The binder covered a largely helical surface of a toxin from Alphaproteobacteria, where two groups of acidic side chains flanked a hydrophobic patch of tryptophan, leucine and methionine. All structures and binding effects described here are computed estimates and would have to be confirmed by experiment.

Target sequence: MPASNLTAYRLTPAAQCDLEDIWLYTAQTWSMAQADRYTDIIEDTFDRLLFMPEMARERPEFDPPVRIHPSSRHLIIYRVEQDQLIILRVLGAGQDWQTILRAADQ

Starting minibinder, 78 residues: MSSLSPAEISQIYQRAYVRARIARRLLRSGGASSAVIDYLMRKVIEALRALRDVELPDDFVRMAEEVLRLYAEWRRRR

Predicted structure:
């Protein structure tokens, strides 16, 4: 597949809260500088996904299908809709992300 | 600064938006240490300064105005 012609990504409200929680947890556990560094890495991954959204395969076991890509100790759950990259969630790899994603499934 | 690429602008804006949302959340709750609030607000203000000549999305501008107002009020009450 050729490189994407997508121009921007968008976070859902849930994904925004996920990033905020990650920052706060990291700042509380280690430092504010580490929290910045860690969330910056996650956001750099969003930019790579914007450039090449097919980096992760579509998962048809979810409806609508999602793509899942790792970043450090988290998983980025995303989809492409109407020429936008939509970041649905940023979940800890050790979380019960399968149950979380199935609950959002209709 | 005067040579920021569109990608650099996007990164500065996106990171500042997350930090502003966290700061607003903490300012509204009243439970965070002043050090955390000051840290976050310093980062937000630095981003606004870097982007002073850039047209920014309306929702970001509204967020920045609100959080700066809350921060000023918070500092006065000390």
């Amino acid at each position: 597949m050729p490189a994407s012609n997508l121009t921007a990504y968008r976070l859902t409200p849930a994904a925004q809260c996920d990033l905020e929680d990650i920052w706060l947890y990291t700042a509380q556990t280690w430092s504010m500088a580490q929290a910045d560094r860690y969330t910056d890495i996650i956001e750099d991954t969003f930019d790579r996904l914007l450039f090449m959204p097919e980096m992760a395969r579509e998962r048809p076991e979810f409806d609508p299908p999602v793509r899942i890509h790792p970043s450090s100790r988290h998983l980025i759950i995303y989809r492409v809709e109407q020429d936008q990259l939509i970041i649905l969630r940023v979940l800890g790899a050790g979380q019960d992300w399968q149950t979380i994603l199935r609950a959002a499934d209709q | 600064m005067s040579s920021l690429s569109p990608a650099e602008i996007s990164q500065i804006y996106q990171r500042a938006y997350v930090r502003a949302r966290i700061a607003r959340r903490l300012l509204r709750s009243g439970g965070a240490s002043s050090a955390v609030i000051d840290y976050l607000m310093r980062k937000v203000i630095e981003a606004l300064r870097a982007l002073r000549d850039v047209e920014l999305p309306d929702d970001f501008v509204r967020m920045a105005e609100e959080v700066l107002r809350l921060y000023a009020e918070w500092r006065r009450r000390r």

On binder helix 1, R15 formed salt bridges with target D40, E43 and D44, and R19 with target D36 and D40. Binder R21 and R25 met the other acidic group, target E20 and D21. Binder I22 and L26, with V36, Y39 and L40 from helix 2, covered the patch formed by target W23, L24 and M32. Each variant made replacements in the current lead, initially this starting binder, and was compared with it.

With Q11D+R19V+R25Q, the modelled interface deteriorated sharply, and no reliable binding geometry emerged. The replacements removed two salt-bridging arginines from helix 1 and put a carboxylate where binder Q11 had hydrogen-bonded to target D44. A poorer charge match with the acidic surface was a plausible cause.

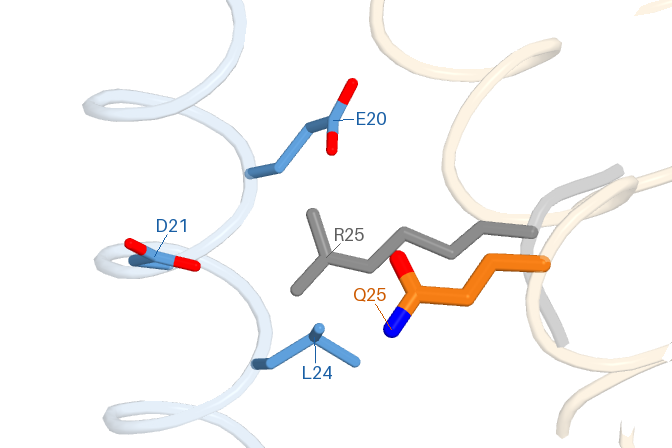
R25Q beside target E20, D21 and L24, with the old side chain in gray, the new one in orange and target residues in blue. Only one of the repeated predictions is pictured each time, with dashes for its possible hydrogen bonds; the description keeps to bonds found in a majority of the models.

Q14E+R21Q also caused a large deterioration. Binder E14 kept its packing against target Y9 and added a hydrogen bond to it, but lay near the like charge of target D47. Binder Q21 still hydrogen-bonded to target Q16 but lost the arginine's packing and salt bridge with target E20. These costs probably outweighed the new bond.

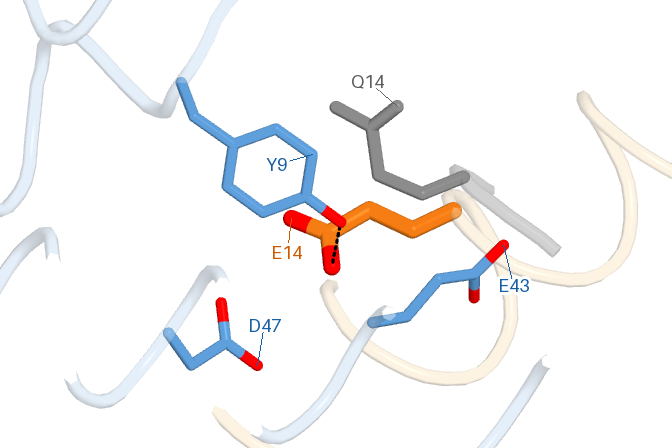
Q14E with target Y9, E43 and D47.

The modelled interface deteriorated severely with R25N+L40W, and the binder could not be placed with confidence. Short, neutral asparagine could not reproduce the salt bridges from binder R25 to target E20 and D21, and tryptophan may have been too bulky where binder L40 had rested against target W23.

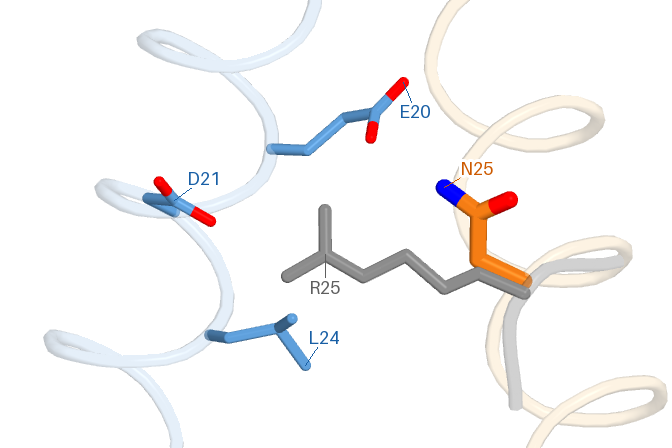
R25N near target E20, D21 and L24, with the variant superimposed on the earlier design's pose.

Q11E+I22V+R25P led to a large deterioration and left the binding geometry uncertain. Valine shortened binder I22, which had lain against target E20, W23 and L24, and glutamate brought negative charge to a position facing target D44. Proline, which lacks a backbone amide hydrogen, removed the charge of binder R25 and may also have disturbed helix 1.

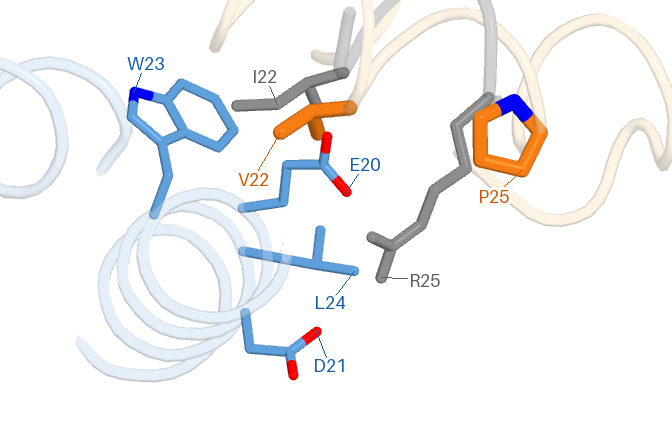
I22V and R25P with target E20, D21, W23 and L24.

For R21K+L26Y, the modelled interface deteriorated greatly, with no dependable placement of the binder. Lysine preserved the charge of binder R21, so net charge could not explain this result. The arginine's broad guanidinium group may have suited target Q16 and E20 better, or tyrosine may have fitted poorly where binder L26 had met target L24.

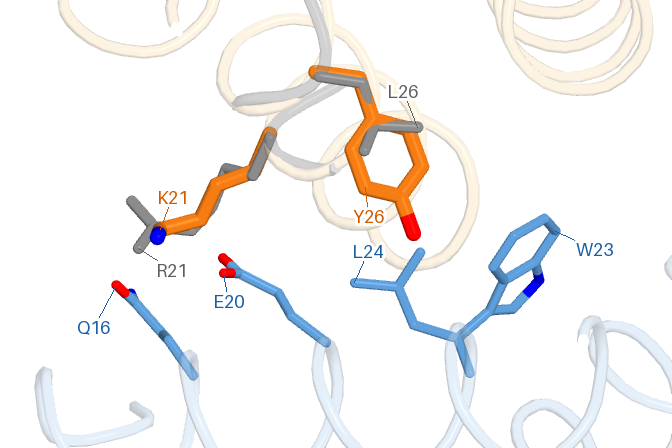
R21K and L26Y near target Q16, E20, W23 and L24, with the variant overlaid on the earlier design's pose.

R15N+R21L+L40V made the modelled interface deteriorate. Binder N15 offered a hydrogen bond to target D40 in place of salt bridges to D40, E43 and D44. Binder L21 still lay against target Q16 and E20 but made no polar bonds to them, while binder V40 stayed on target W23. The lost ionic contacts seemed the likeliest explanation.

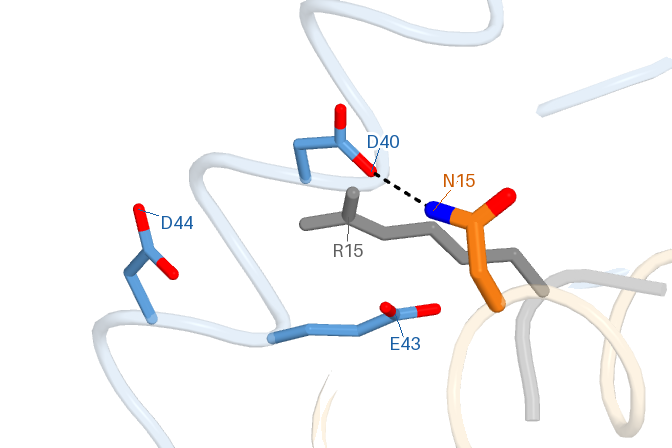
R15N with target D40, E43 and D44.

A steep deterioration followed R15Q+V36A. Binder Q15 touched and hydrogen-bonded to target D40 but could form no salt bridges. On helix 2, binder A36 only grazed target M32, whereas valine had covered both W23 and M32. Charge pairing and hydrophobic packing were reduced together, and either could have contributed.

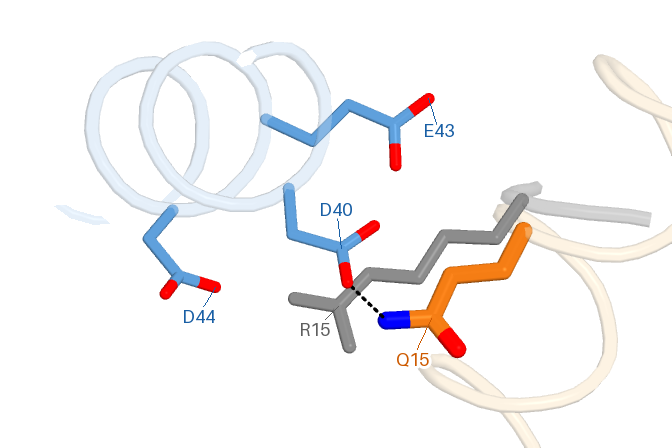
R15Q beside target D40, E43 and D44.

Q11K+A35S+V36I left the modelled interface essentially unchanged and was not carried forward. Binder K11 exchanged a hydrogen bond with target D44 for salt bridges with D44 and D47. Binder S35, like the alanine, only brushed target M32, and binder I36 kept the valine's contacts with target W23 and M32. The contacts did not explain why the added salt bridges brought no net gain.

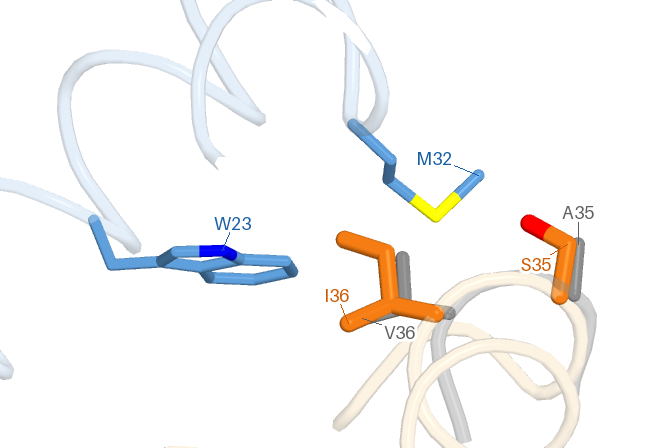
V36I and A35S with target W23 and M32.

In the R25E+Y39F variant, the modelled interface deteriorated. Charge reversal at binder position 25 removed the salt bridges to target E20 and D21 and left no persistent contact. Binder F39 still packed against target W23, M32 and D36 but lacked the hydroxyl that had bonded to D36. New salt bridges elsewhere, including binder K43 to target D36, apparently did not compensate.

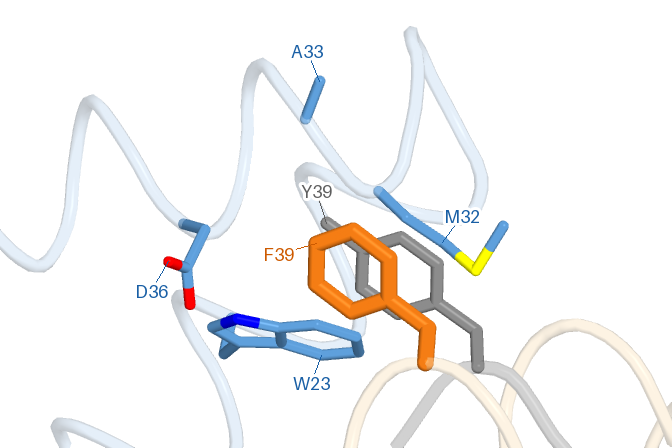
Y39F among target W23, M32, A33 and D36.

Q11N+R25P produced a severe deterioration, and the binder had no reliable placement. Asparagine shortened the side chain that had reached target D44. Proline again removed the arginine that paired with target E20 and D21 and risked distorting helix 1, making it the likelier cause, although it was not tested alone.

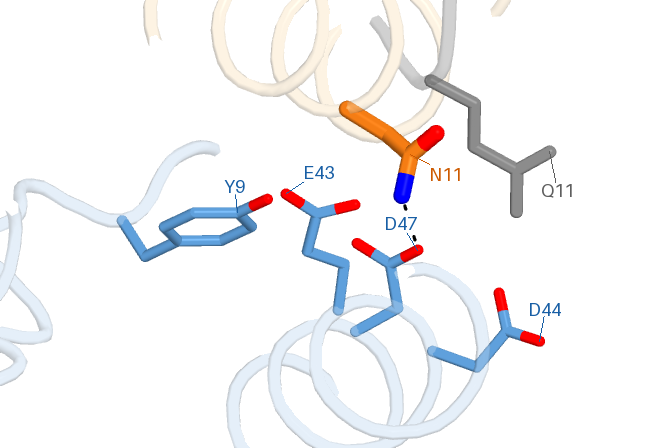
Q11N with target Y9, E43, D44 and D47.

With I22N+V36F+Y39V, the modelled interface deteriorated sharply and the binder shifted position. All three original side chains had packed against target W23. Afterwards, binder N22 only skimmed target Q16 and E20, binder F36 lay against target P13, and binder V39 had no lasting contact. Binder V18 now met target W23, suggesting that the original hydrophobic cluster had helped set the binder's orientation.

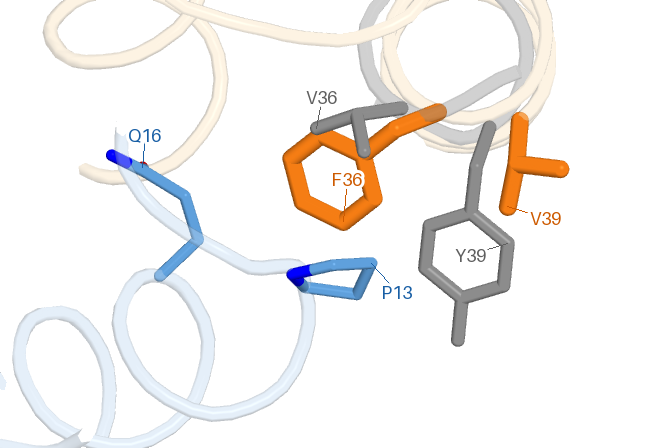
V36F and Y39V with target P13 and Q16, with the old binder superimposed on the new pose.

R15V+R19Q brought a large deterioration. Binder V15 scarcely reached target D40 and E43, and binder Q19 made only a hydrogen bond to target D36. The salt bridges of both arginines were gone, consistent with a need for long, positive side chains over this acidic stretch.

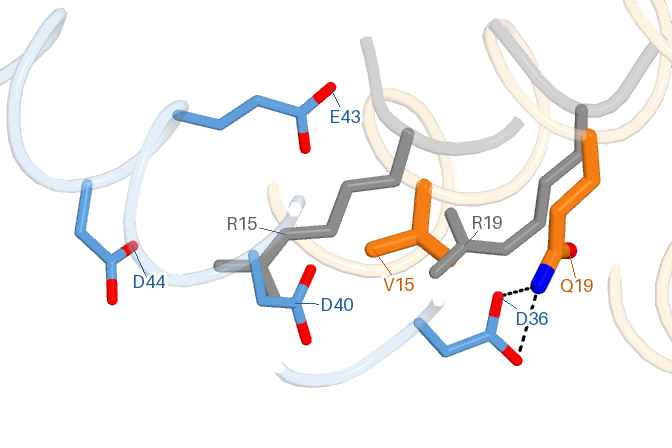
R15V and R19Q with target D36, D40, E43 and D44.

Under Q14Y+R15Y+L40Y, the modelled interface deteriorated heavily, and no trustworthy geometry was obtained. Binder Q14 had rested on target Y9, and binder L40 on target W23. The new rings may have crowded those sites, while tyrosine could not supply the charge of binder R15.

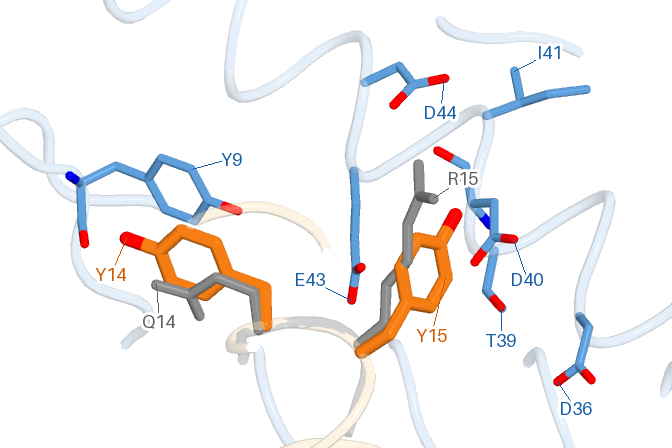
R15Y and Q14Y near target Y9, D36, D40, E43 and D44, with the variant overlaid on the earlier design's pose.

R21Y+V36P resulted in a major deterioration. Binder Y21 kept packing against target Q16 but lost the hydrogen bond to it and the contacts with target E20. Binder P36 touched target M32 but no longer W23, and may also have strained helix 2.

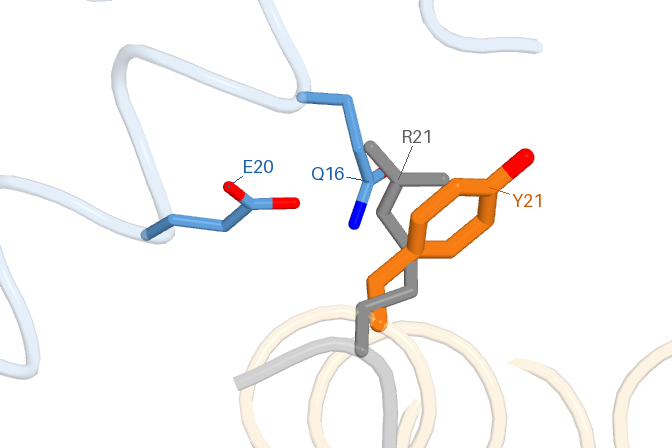
R21Y beside target Q16 and E20.

With V18T+V36M, the modelled interface improved, and this variant became the current lead. Binder V18 had only grazed target L19 and E43, whereas the similarly sized but polar T18 hydrogen-bonded to target Q16. That glutamine also gained packing from binder Y17 and lost its hydrogen bond to binder R21. Binder M36 retained the contacts with target W23 and M32, where its flexible chain may have fitted more closely. The two contributions could not be separated.

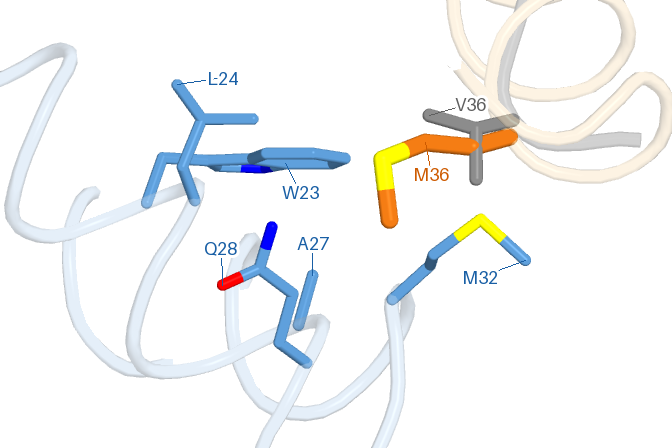
V36M among target W23, L24, A27, Q28 and M32.

S10N+Q11R+R19Y improved the modelled interface further and was carried forward. Binder N10 lightly touched target Y9, where serine had made no steady contact. Binder R11 replaced the hydrogen bond to target D44 with salt bridges to E43, D44 and D47, and packed against E43. Binder Y19 gave up salt bridges to target D36 and D40, but lay against W23 and D36 and hydrogen-bonded to D36. Its ring and hydroxyl plausibly suited this border between hydrophobic and acidic surface.

Other contacts adjusted. Binder R15 traded its salt bridge with target D44 for one with D36, and its packing on D40 for T39. Binder M36 reached target A27, and binder R25 lost its bridge to target E20. The new arginine may have offset the charge removed at binder position 19, although no variant isolated either effect.

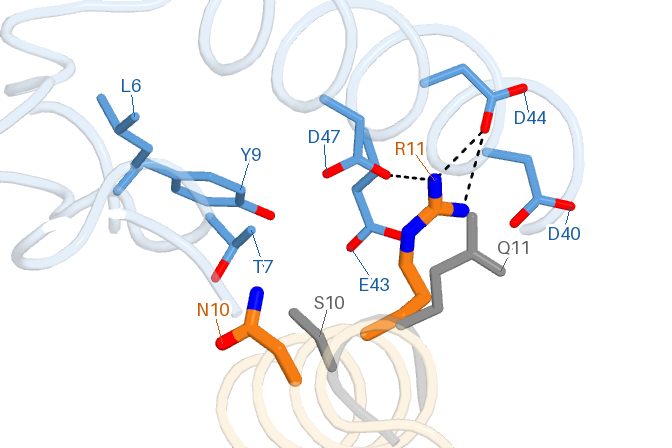
Q11R and S10N with target Y9, D40, E43, D44 and D47.

The best design overall therefore carried S10N+Q11R+V18T+R19Y+V36M. Its interface was confidently predicted and greatly improved over that of the starting binder.

Final sequence: MSSLSPAEINRIYQRAYTYARIARRLLRSGGASSAMIDYLMRKVIEALRALRDVELPDDFVRMAEEVLRLYAEWRRRR

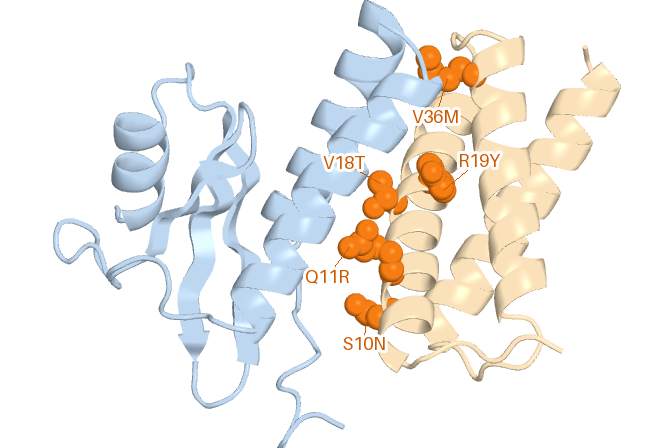
The final complex, with the target in pale blue, the binder in pale orange and side chains that differ from the start as orange spheres.

The predictions favored long, positive side chains along binder helix 1: R11 and R15 across the acidic stretch from target D36 to D47, and R21 and R25 against target E20 and D21. Binder K43 added a salt bridge to target D36 from helix 2. Between the acidic groups, they favored hydrophobic cover from binder I22, L26, M36 and L40 over target W23, L24, A27 and M32. Tyrosines at binder positions 19 and 39 linked the two kinds of surface by packing against target W23 and hydrogen-bonding to D36, while a small polar side chain at binder position 18 engaged target Q16.

Because replacements were always combined, these preferences remained inferences. The predictions disfavored variants that replaced binder R15, R21 or R25, put acidic residues at binder positions 11, 14 or 25, or introduced proline into either helix. They also disfavored those that shrank the side chains around target W23 or placed bulky aromatic rings at binder positions 26, 36 or 40.